# Substitutions in a nanobody against a Nocardia DUF4440 protein

Target, a DUF4440 domain-containing protein from Nocardia (possibly one domain of it): MFSHDDSAVRAFILRYDANMKAGDFAALPSYFDDQLLVVTPNTARCVGRAEFLAAAEKRAGAMAWAVPRTEFAEQTVTDFGGQYWMVAARWTLSLSRSGETLDLRSDLLVRRADDGLRICAYLTRQDIGEYERATAAP

Starting nanobody (VHH): EVQLVESGGGVVQPGRSLRLSCAASGFNIKKYASHWVRQAPGKGLEWIGNIMPSGHQFYNPSLKSLVTISRDDSTNTLYLQMNSLRAEDTAIYYCARGQFFRFEFEYWGKGTLVTVSS

Modelled complex:
């Protein structure tokens, strides 16, 4: 049985995904700390929220041709004592060119803030640049 | 309630230009990604391009030199400029809100027909 807070964390991530799917980029800043740690296979950087989201918006727009469908597939929440949670999340990406599906796997560190939940770290198992290159026209 | 209404379609001669409009109501068009798609007779949907809240635009590579998407935030209206029209551009043209790809848009209009013929 999940605790009260685990259910809130799951709902928070589902709302984040729903806003992403709707293209509601104006709603996204409320999901993040002012700065967050962004980790890829090759880098780790502390990034301002505005910079992070501007890059994400541009990437999402550019990928629309190559990736016609993104579906949230699953999440696993690990509670670190009611103040921090690690959310292991998986989306499937459908490629228009090949018809293939690919996984995008990320781990999101969520923390309790005074006014709600915030994502404070975003760790991806795939280099976002690799997906951009893999989805680009030949 | 969210609505998108396309207009500006009609019969046009090859080589001419045409601008389509999409009037949005029930939401602020600047806050969402907006898309143009089309469907030629007997064909599937073809994504034309988008405009993001930031104003960045992205296009189907095969149409990139022929089309331009723009948005007027003060009138809550999306536009598609099409140039050097050819018979193969005959299609129903749709505007849509919010998602990255064809077939899964939550909101889109009834479409406007463009016929390119002599």
């Amino acid at each position: 049985m999940f605790s009260h807070d685990d259910s809130a964390v799951r709902a928070f991530i589902l709302r984040y995904d729903a806003n992403m799917k709707a293209g509601d980029f104006a709603a996204l800043p409320s999901y993040f700390d002012d700065q967050l740690l962004v980790v890829t296979p090759n880098t780790a950087r502390c990034v301002g929220r505005a910079e992070f989201l501007a890059a994400a918006e541009k990437r999402a727009g550019a990928m629309a041709w190559a990736v016609p469908r993104t579906e949230f597939a699953e999440q696993t929440v690990t509670d670190f004592g009611g103040q921090y949670w690690m959310v292991a999340a998986r989306w499937t990406l459908s490629l228009s060119r090949s018809g293939e599906t690919l996984d995008l796997r990320s781990d999101l560190l969520v923390r309790r803030a005074d006014d709600g939940l915030r994502i404070c770290a975003y760790l991806t198992r795939q280099d976002i640049g690799e997906y951009e290159r893999a989805t680009a026209a030949p | 309630e969210v609505q998108l209404v396309e207009s500006g379609g009609g019969v046009v001669q090859p080589g001419r230009s045409l601008r389509l409009s999409c009037a949005a109501s029930g939401f602020n068009i600047k806050k969402y990604a907006s898309h143009w798609v089309r469907q030629a007779p007997g064909k599937g949907l073809e994504w034309i391009g988008n405009i993001m809240p930031s104003g960045h635009q992205f296009y189907n590579p095969s149409l990139k030199s022929l089309v331009t998407i723009s948005r007027d935030d003060s009138t809550n209206t999306l536009y598609l400029q099409m140039n050097s029209l050819r018979a193969e551009d005959t299609a129903i043209y749709y505007c849509a809100r919010g998602q990255f790809f064809r077939f899964e848009f939550e909101y889109w209009g009834k479409g406007t027909l463009v016929t390119v013929s002599s």

The site comprised two largely helical stretches of the target, M20 to L28 and A56 to W65, and the loop and strand from V67 to T70. The nanobody's CDR1 lay against the first stretch, CDR2 mainly against the second, and CDR3 reached both as well as target R69. Numbering is sequential along each chain and follows no antibody scheme. All structures and outcomes were computed, not measured.

## Round 1: S54A/F58L

Predicted binding was much weaker with S54A/F58L, and the starting design remained the incumbent. In CDR2, S54 had hydrogen-bonded to target E57 through both side chain and backbone, while F58 rested on target K58, G61 and A62. The variant, lacking the hydroxyl and the ring, could not be placed reliably, and the two effects could not be separated.

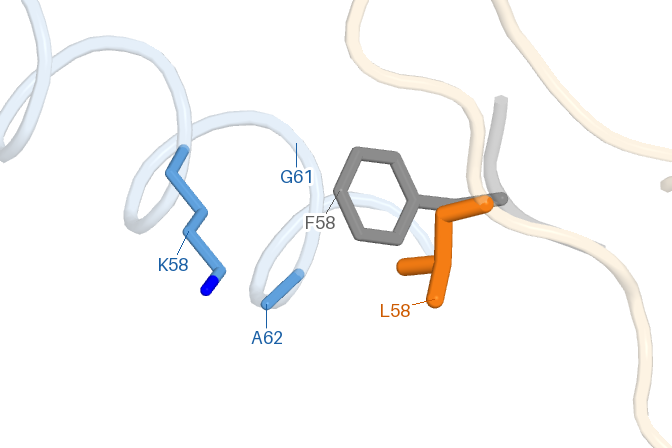
F58L beside target K58, G61 and A62, with the old side chain gray, the new one orange and target residues blue. Only one of the repeated predictions is pictured each time, with dashes for its possible hydrogen bonds; the description keeps to bonds found in a majority of the models.

## Round 2: F103S

F103S was predicted to be beneficial and was carried forward. Neither residue at this CDR3 position made a persistent target contact. Elsewhere, binder P61 gained contact with target A137, and binder E104 stopped packing against target R69. These shifts did not clearly explain the gain.

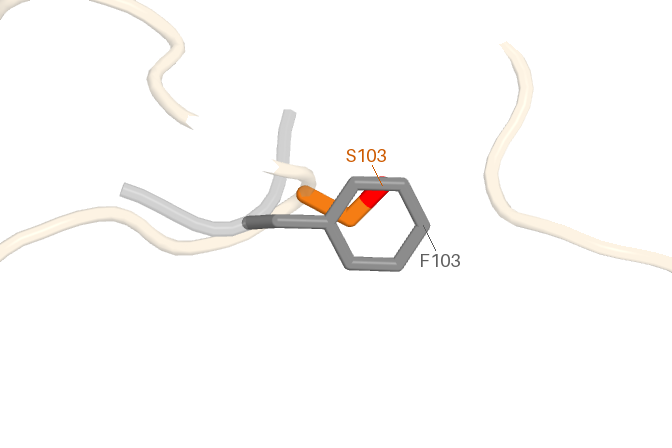
F103S, with no target residue near enough to be drawn.

## Round 3: Q99A

The modelled interface improved with Q99A, which joined F103S in the incumbent. Alanine preserved this CDR3 position's packing against target K21 and added a backbone-to-backbone hydrogen bond to it. The shorter side chain may have let the main chains approach more closely.

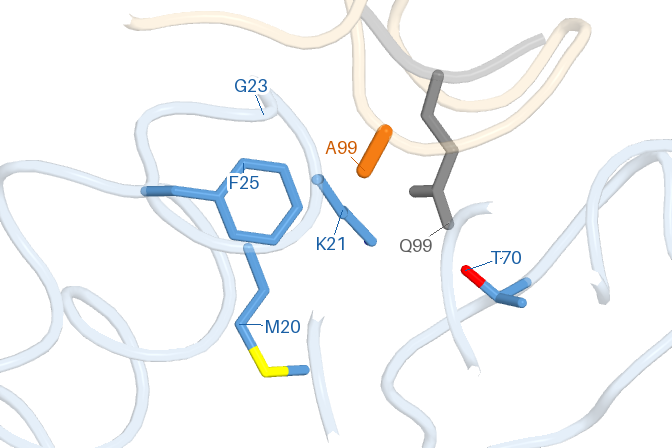
Q99A with target M20, K21, G23, F25 and T70.

## Round 4: F58M

F58M was predicted to diminish binding sharply and was dropped. Methionine in CDR2 still touched target G61 and A62 but lost target K58, while binder R102 gained contact with target P68. Glycine and alanine leave a shallow patch on a helix, which a flat ring probably covered better than a flexible chain.

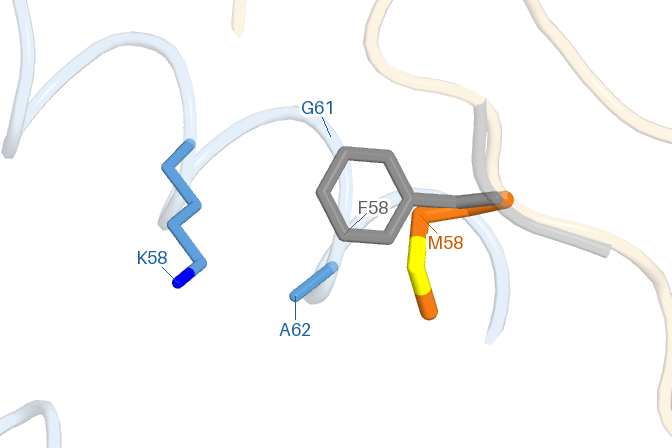
F58M with target K58, G61 and A62.

## Round 5: A33L

With A33L the modelled interface deteriorated greatly, and the incumbent stood. The CDR1 alanine had only grazed target G23 and F25. Leucine reached target G61, but binder Y32 lost target G23 and binder M52 lost target F25, suggesting that the added bulk displaced its neighbours.

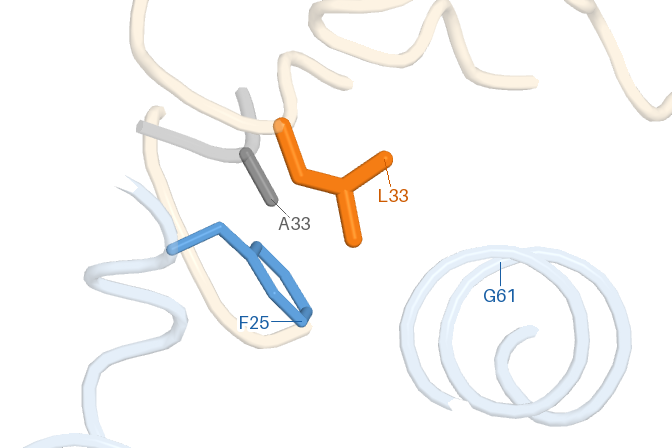
A33L with target F25 and G61.

## Round 6: Y32F/R102S

Y32F/R102S was predicted to be neutral and was not adopted. In CDR1, phenylalanine lay against target G23 and D24 just as tyrosine had. In CDR3, R102 had merely brushed target P68, whereas serine settled against target V67 and R69.

Binder S103 also gained hydrogen bonds to the backbone of target A64 and V67, and binder F101 met target M20, while binder W47 lost target A64. The new contacts brought no net predicted benefit.

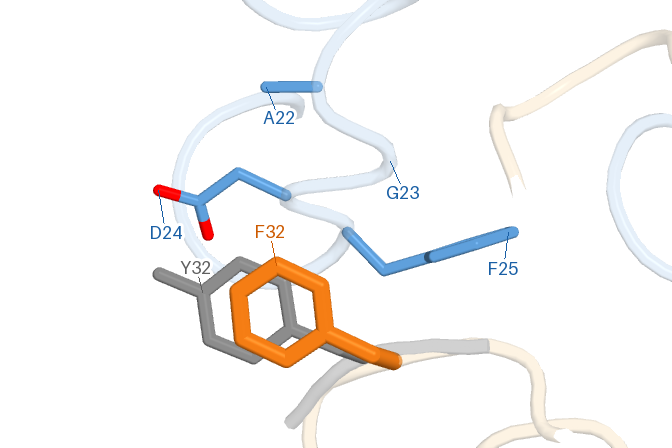
Y32F with target A22, G23, D24 and F25.

## Round 7: P53Y

Predicted binding was weaker with P53Y, so proline stayed in CDR2. Tyrosine kept the contacts with target F25 and E57, reached target A26, and hydrogen-bonded to E57 through its backbone. The contacts did not account for the decline; proline's rigidity may have helped shape the loop.

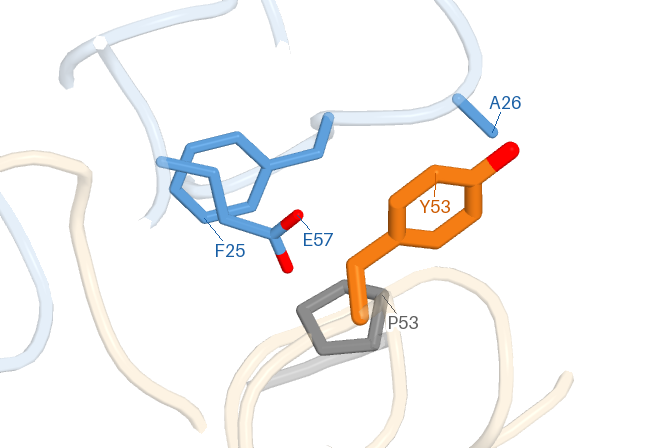
P53Y with target F25, A26 and E57.

## Round 8: N50Y

N50Y was predicted to be strongly deleterious and was discarded. The CDR2 asparagine had hydrogen-bonded to the backbone of target G61, and with tyrosine no dependable binding arrangement emerged. The large ring probably could not reproduce that close polar contact.

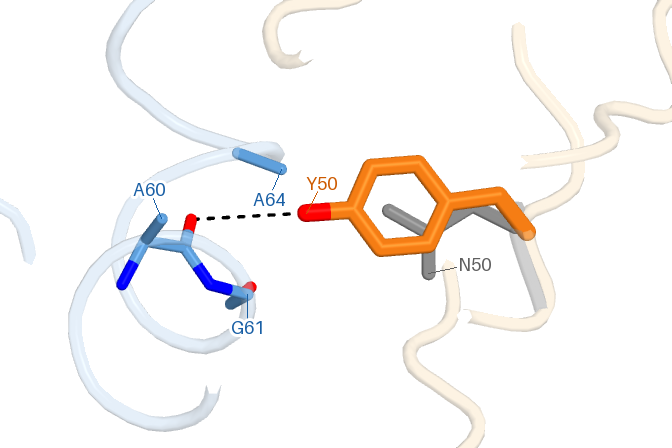
N50Y with target A60, G61 and A64.

## Round 9: M52H

M52H made predicted binding far weaker, leaving the incumbent in place. This CDR2 methionine had bridged the two helical stretches by touching target F25, E57 and G61. The variant's placement was uncertain, perhaps because a polar, rigid histidine fitted poorly where a pliable hydrophobic chain had lain.

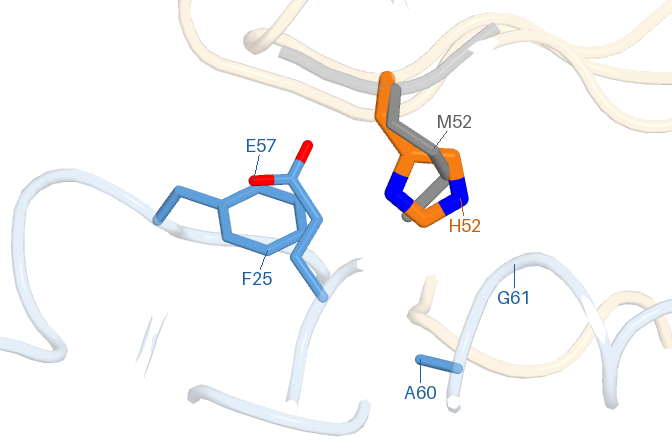
M52H with target F25, E57, A60 and G61.

## Round 10: N50Y/F58H

The modelled interface deteriorated severely with N50Y/F58H, and neither substitution was kept. CDR2 gave up both the amide bonded to target G61 and the phenyl ring covering target K58, G61 and A62, and no reliable complex resulted. N50Y alone had been very damaging, so the effect of F58H remained unknown.

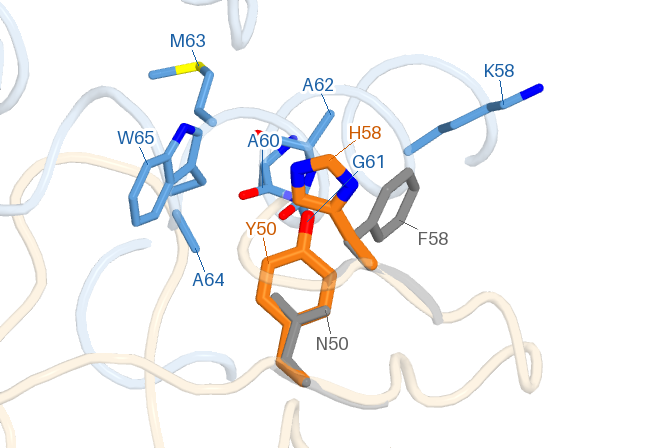
N50Y/F58H laid onto the earlier design's pose, with target K58 and A60 to W65.

## Round 11: N50G

N50G was predicted to diminish binding greatly and was set aside. Without the side chain that bonded to target G61, the nanobody again could not be positioned with confidence. Since glycine and tyrosine both fared badly, crowding alone was an unlikely explanation, and the asparagine's hydrogen bond probably mattered.

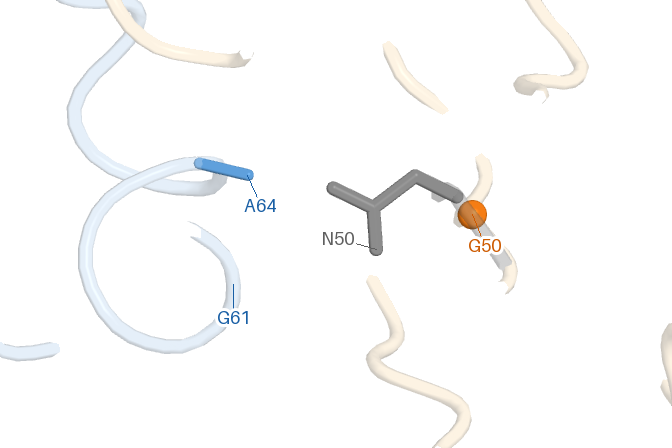
N50G with target G61 and A64.

## Round 12: K31N/R102S

Predicted binding was stronger with K31N/R102S, and both substitutions entered the incumbent. In CDR1, asparagine retained lysine's contact with target A26 and added a main-chain hydrogen bond with target F25. Binder S102 traded a glancing contact with target P68 for packing against V67 and R69.

As in round 6, binder S103 bonded to target A64 and V67, binder F101 met target M20, and binder W47 lost target A64. That recurrence suggested that R102S reseated CDR3. Neither substitution was tested alone, however, so the gain belonged to the pair.

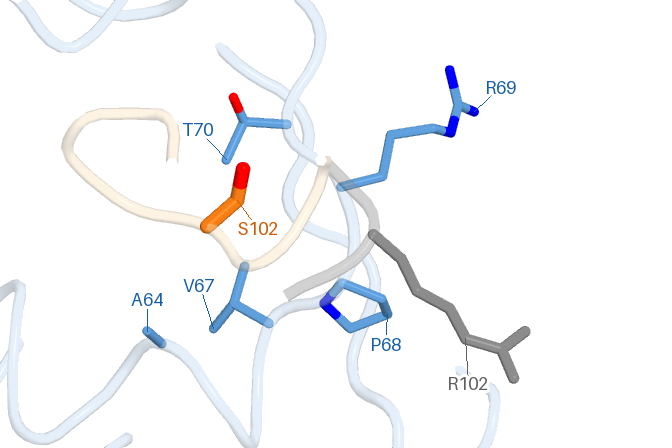
R102S, with the old binder laid onto the new pose, beside target A64, V67, P68, R69 and T70.

## Round 13: Y32Q/F101Y

Y32Q/F101Y was predicted to be deleterious and was not retained. Binder Y32 had rested on target G23 and D24, whereas glutamine only skimmed A22 to F25. In CDR3, tyrosine kept phenylalanine's contacts with target M20 and A60 and added M63. Binder A33 and M52 gained target F25 and A60, respectively. Looser CDR1 packing or the new hydroxyl in a hydrophobic patch could each have been responsible.

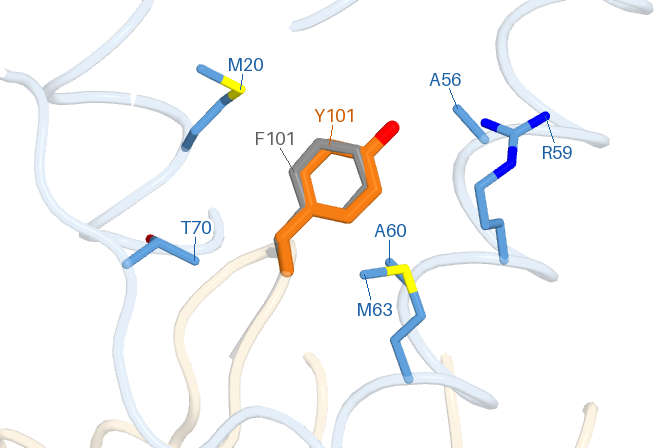
F101Y with target M20, A56, R59, A60, M63 and T70.

## Round 14: N31Y/F58E

With N31Y/F58E, predicted binding was much weaker, and the incumbent held. Binder Y31 preserved the backbone bond to target F25 and the contact with A26. Binder E58 touched only target A62, losing K58 and G61, although binder M52 gained target A60. Losing the ring at binder position 58 was the likelier cause, given F58M, but N31Y could have contributed.

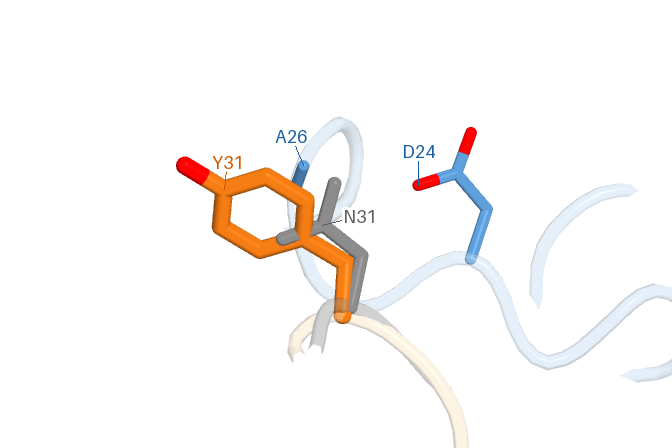
N31Y with target D24 and A26.

## Round 15: E104S

E104S left predicted binding about the same and was not taken up. The CDR3 glutamate had formed a salt bridge with target K21, a backbone hydrogen bond with P68 and a packing contact with R69; serine made no lasting contact. Binder S102 and S103 lost target V67, but S103 bonded to the backbone of target P68 and binder W47 regained target A64, which may have compensated.

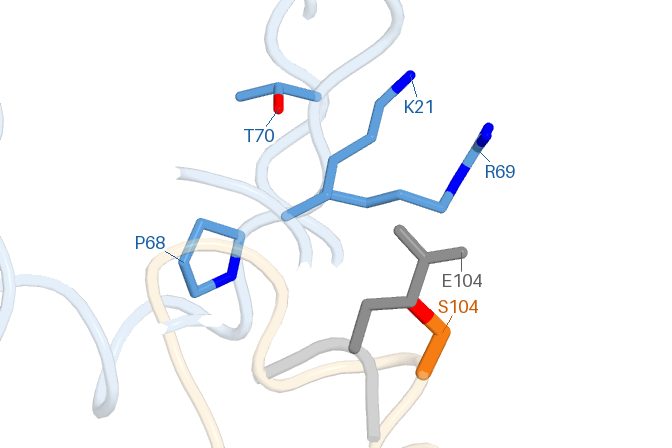
E104S with target K21, P68, R69 and T70.

## The final design: K31N/Q99A/R102S/F103S

The incumbent from round 12 was the best overall, with a confidently modelled interface and far stronger predicted binding than the starting nanobody.

Final sequence: EVQLVESGGGVVQPGRSLRLSCAASGFNIKNYASHWVRQAPGKGLEWIGNIMPSGHQFYNPSLKSLVTISRDDSTNTLYLQMNSLRAEDTAIYYCARGAFFSSEFEYWGKGTLVTVSS

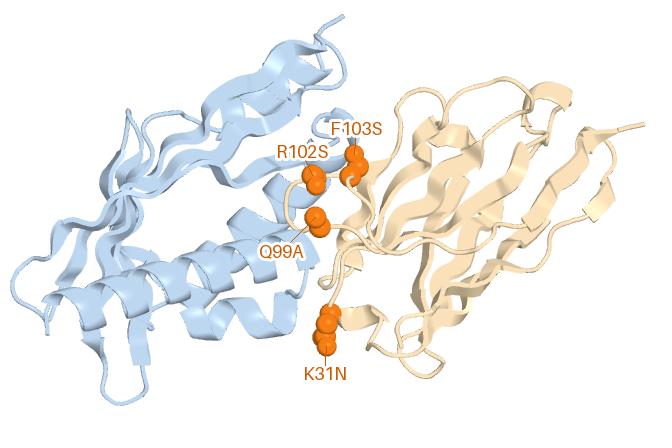
The final complex, with the target pale blue, the binder pale orange and side chains that differ from the start as orange spheres.

## What the target wants from a binder

The predictions favored a conserved CDR2 against target F25 and E57 to A62: a hydrogen-bonding asparagine at binder position 50, a hydrophobic methionine at 52, proline at 53 and a phenyl ring at 58. Binder S54 bonded to target E57, although its importance was never isolated.

In CDR3, they favored small residues at 99 and 103, and serine at 102 when paired with N31 in CDR1. This loop hydrogen-bonded to the target's backbone, while its F100 and F101 covered the hydrophobic surface around target M20 and A60. Binder F100 was never varied, and the E104 salt bridge appeared dispensable.

The predictions argued against replacing binder N50, M52, P53 or F58 with the residues tried, enlarging A33 to leucine, or combining Y32Q with F101Y. Overall, they favored keeping CDR2 intact and trimming the side chains flanking CDR3's aromatic pair over adding bulk to reach new contacts.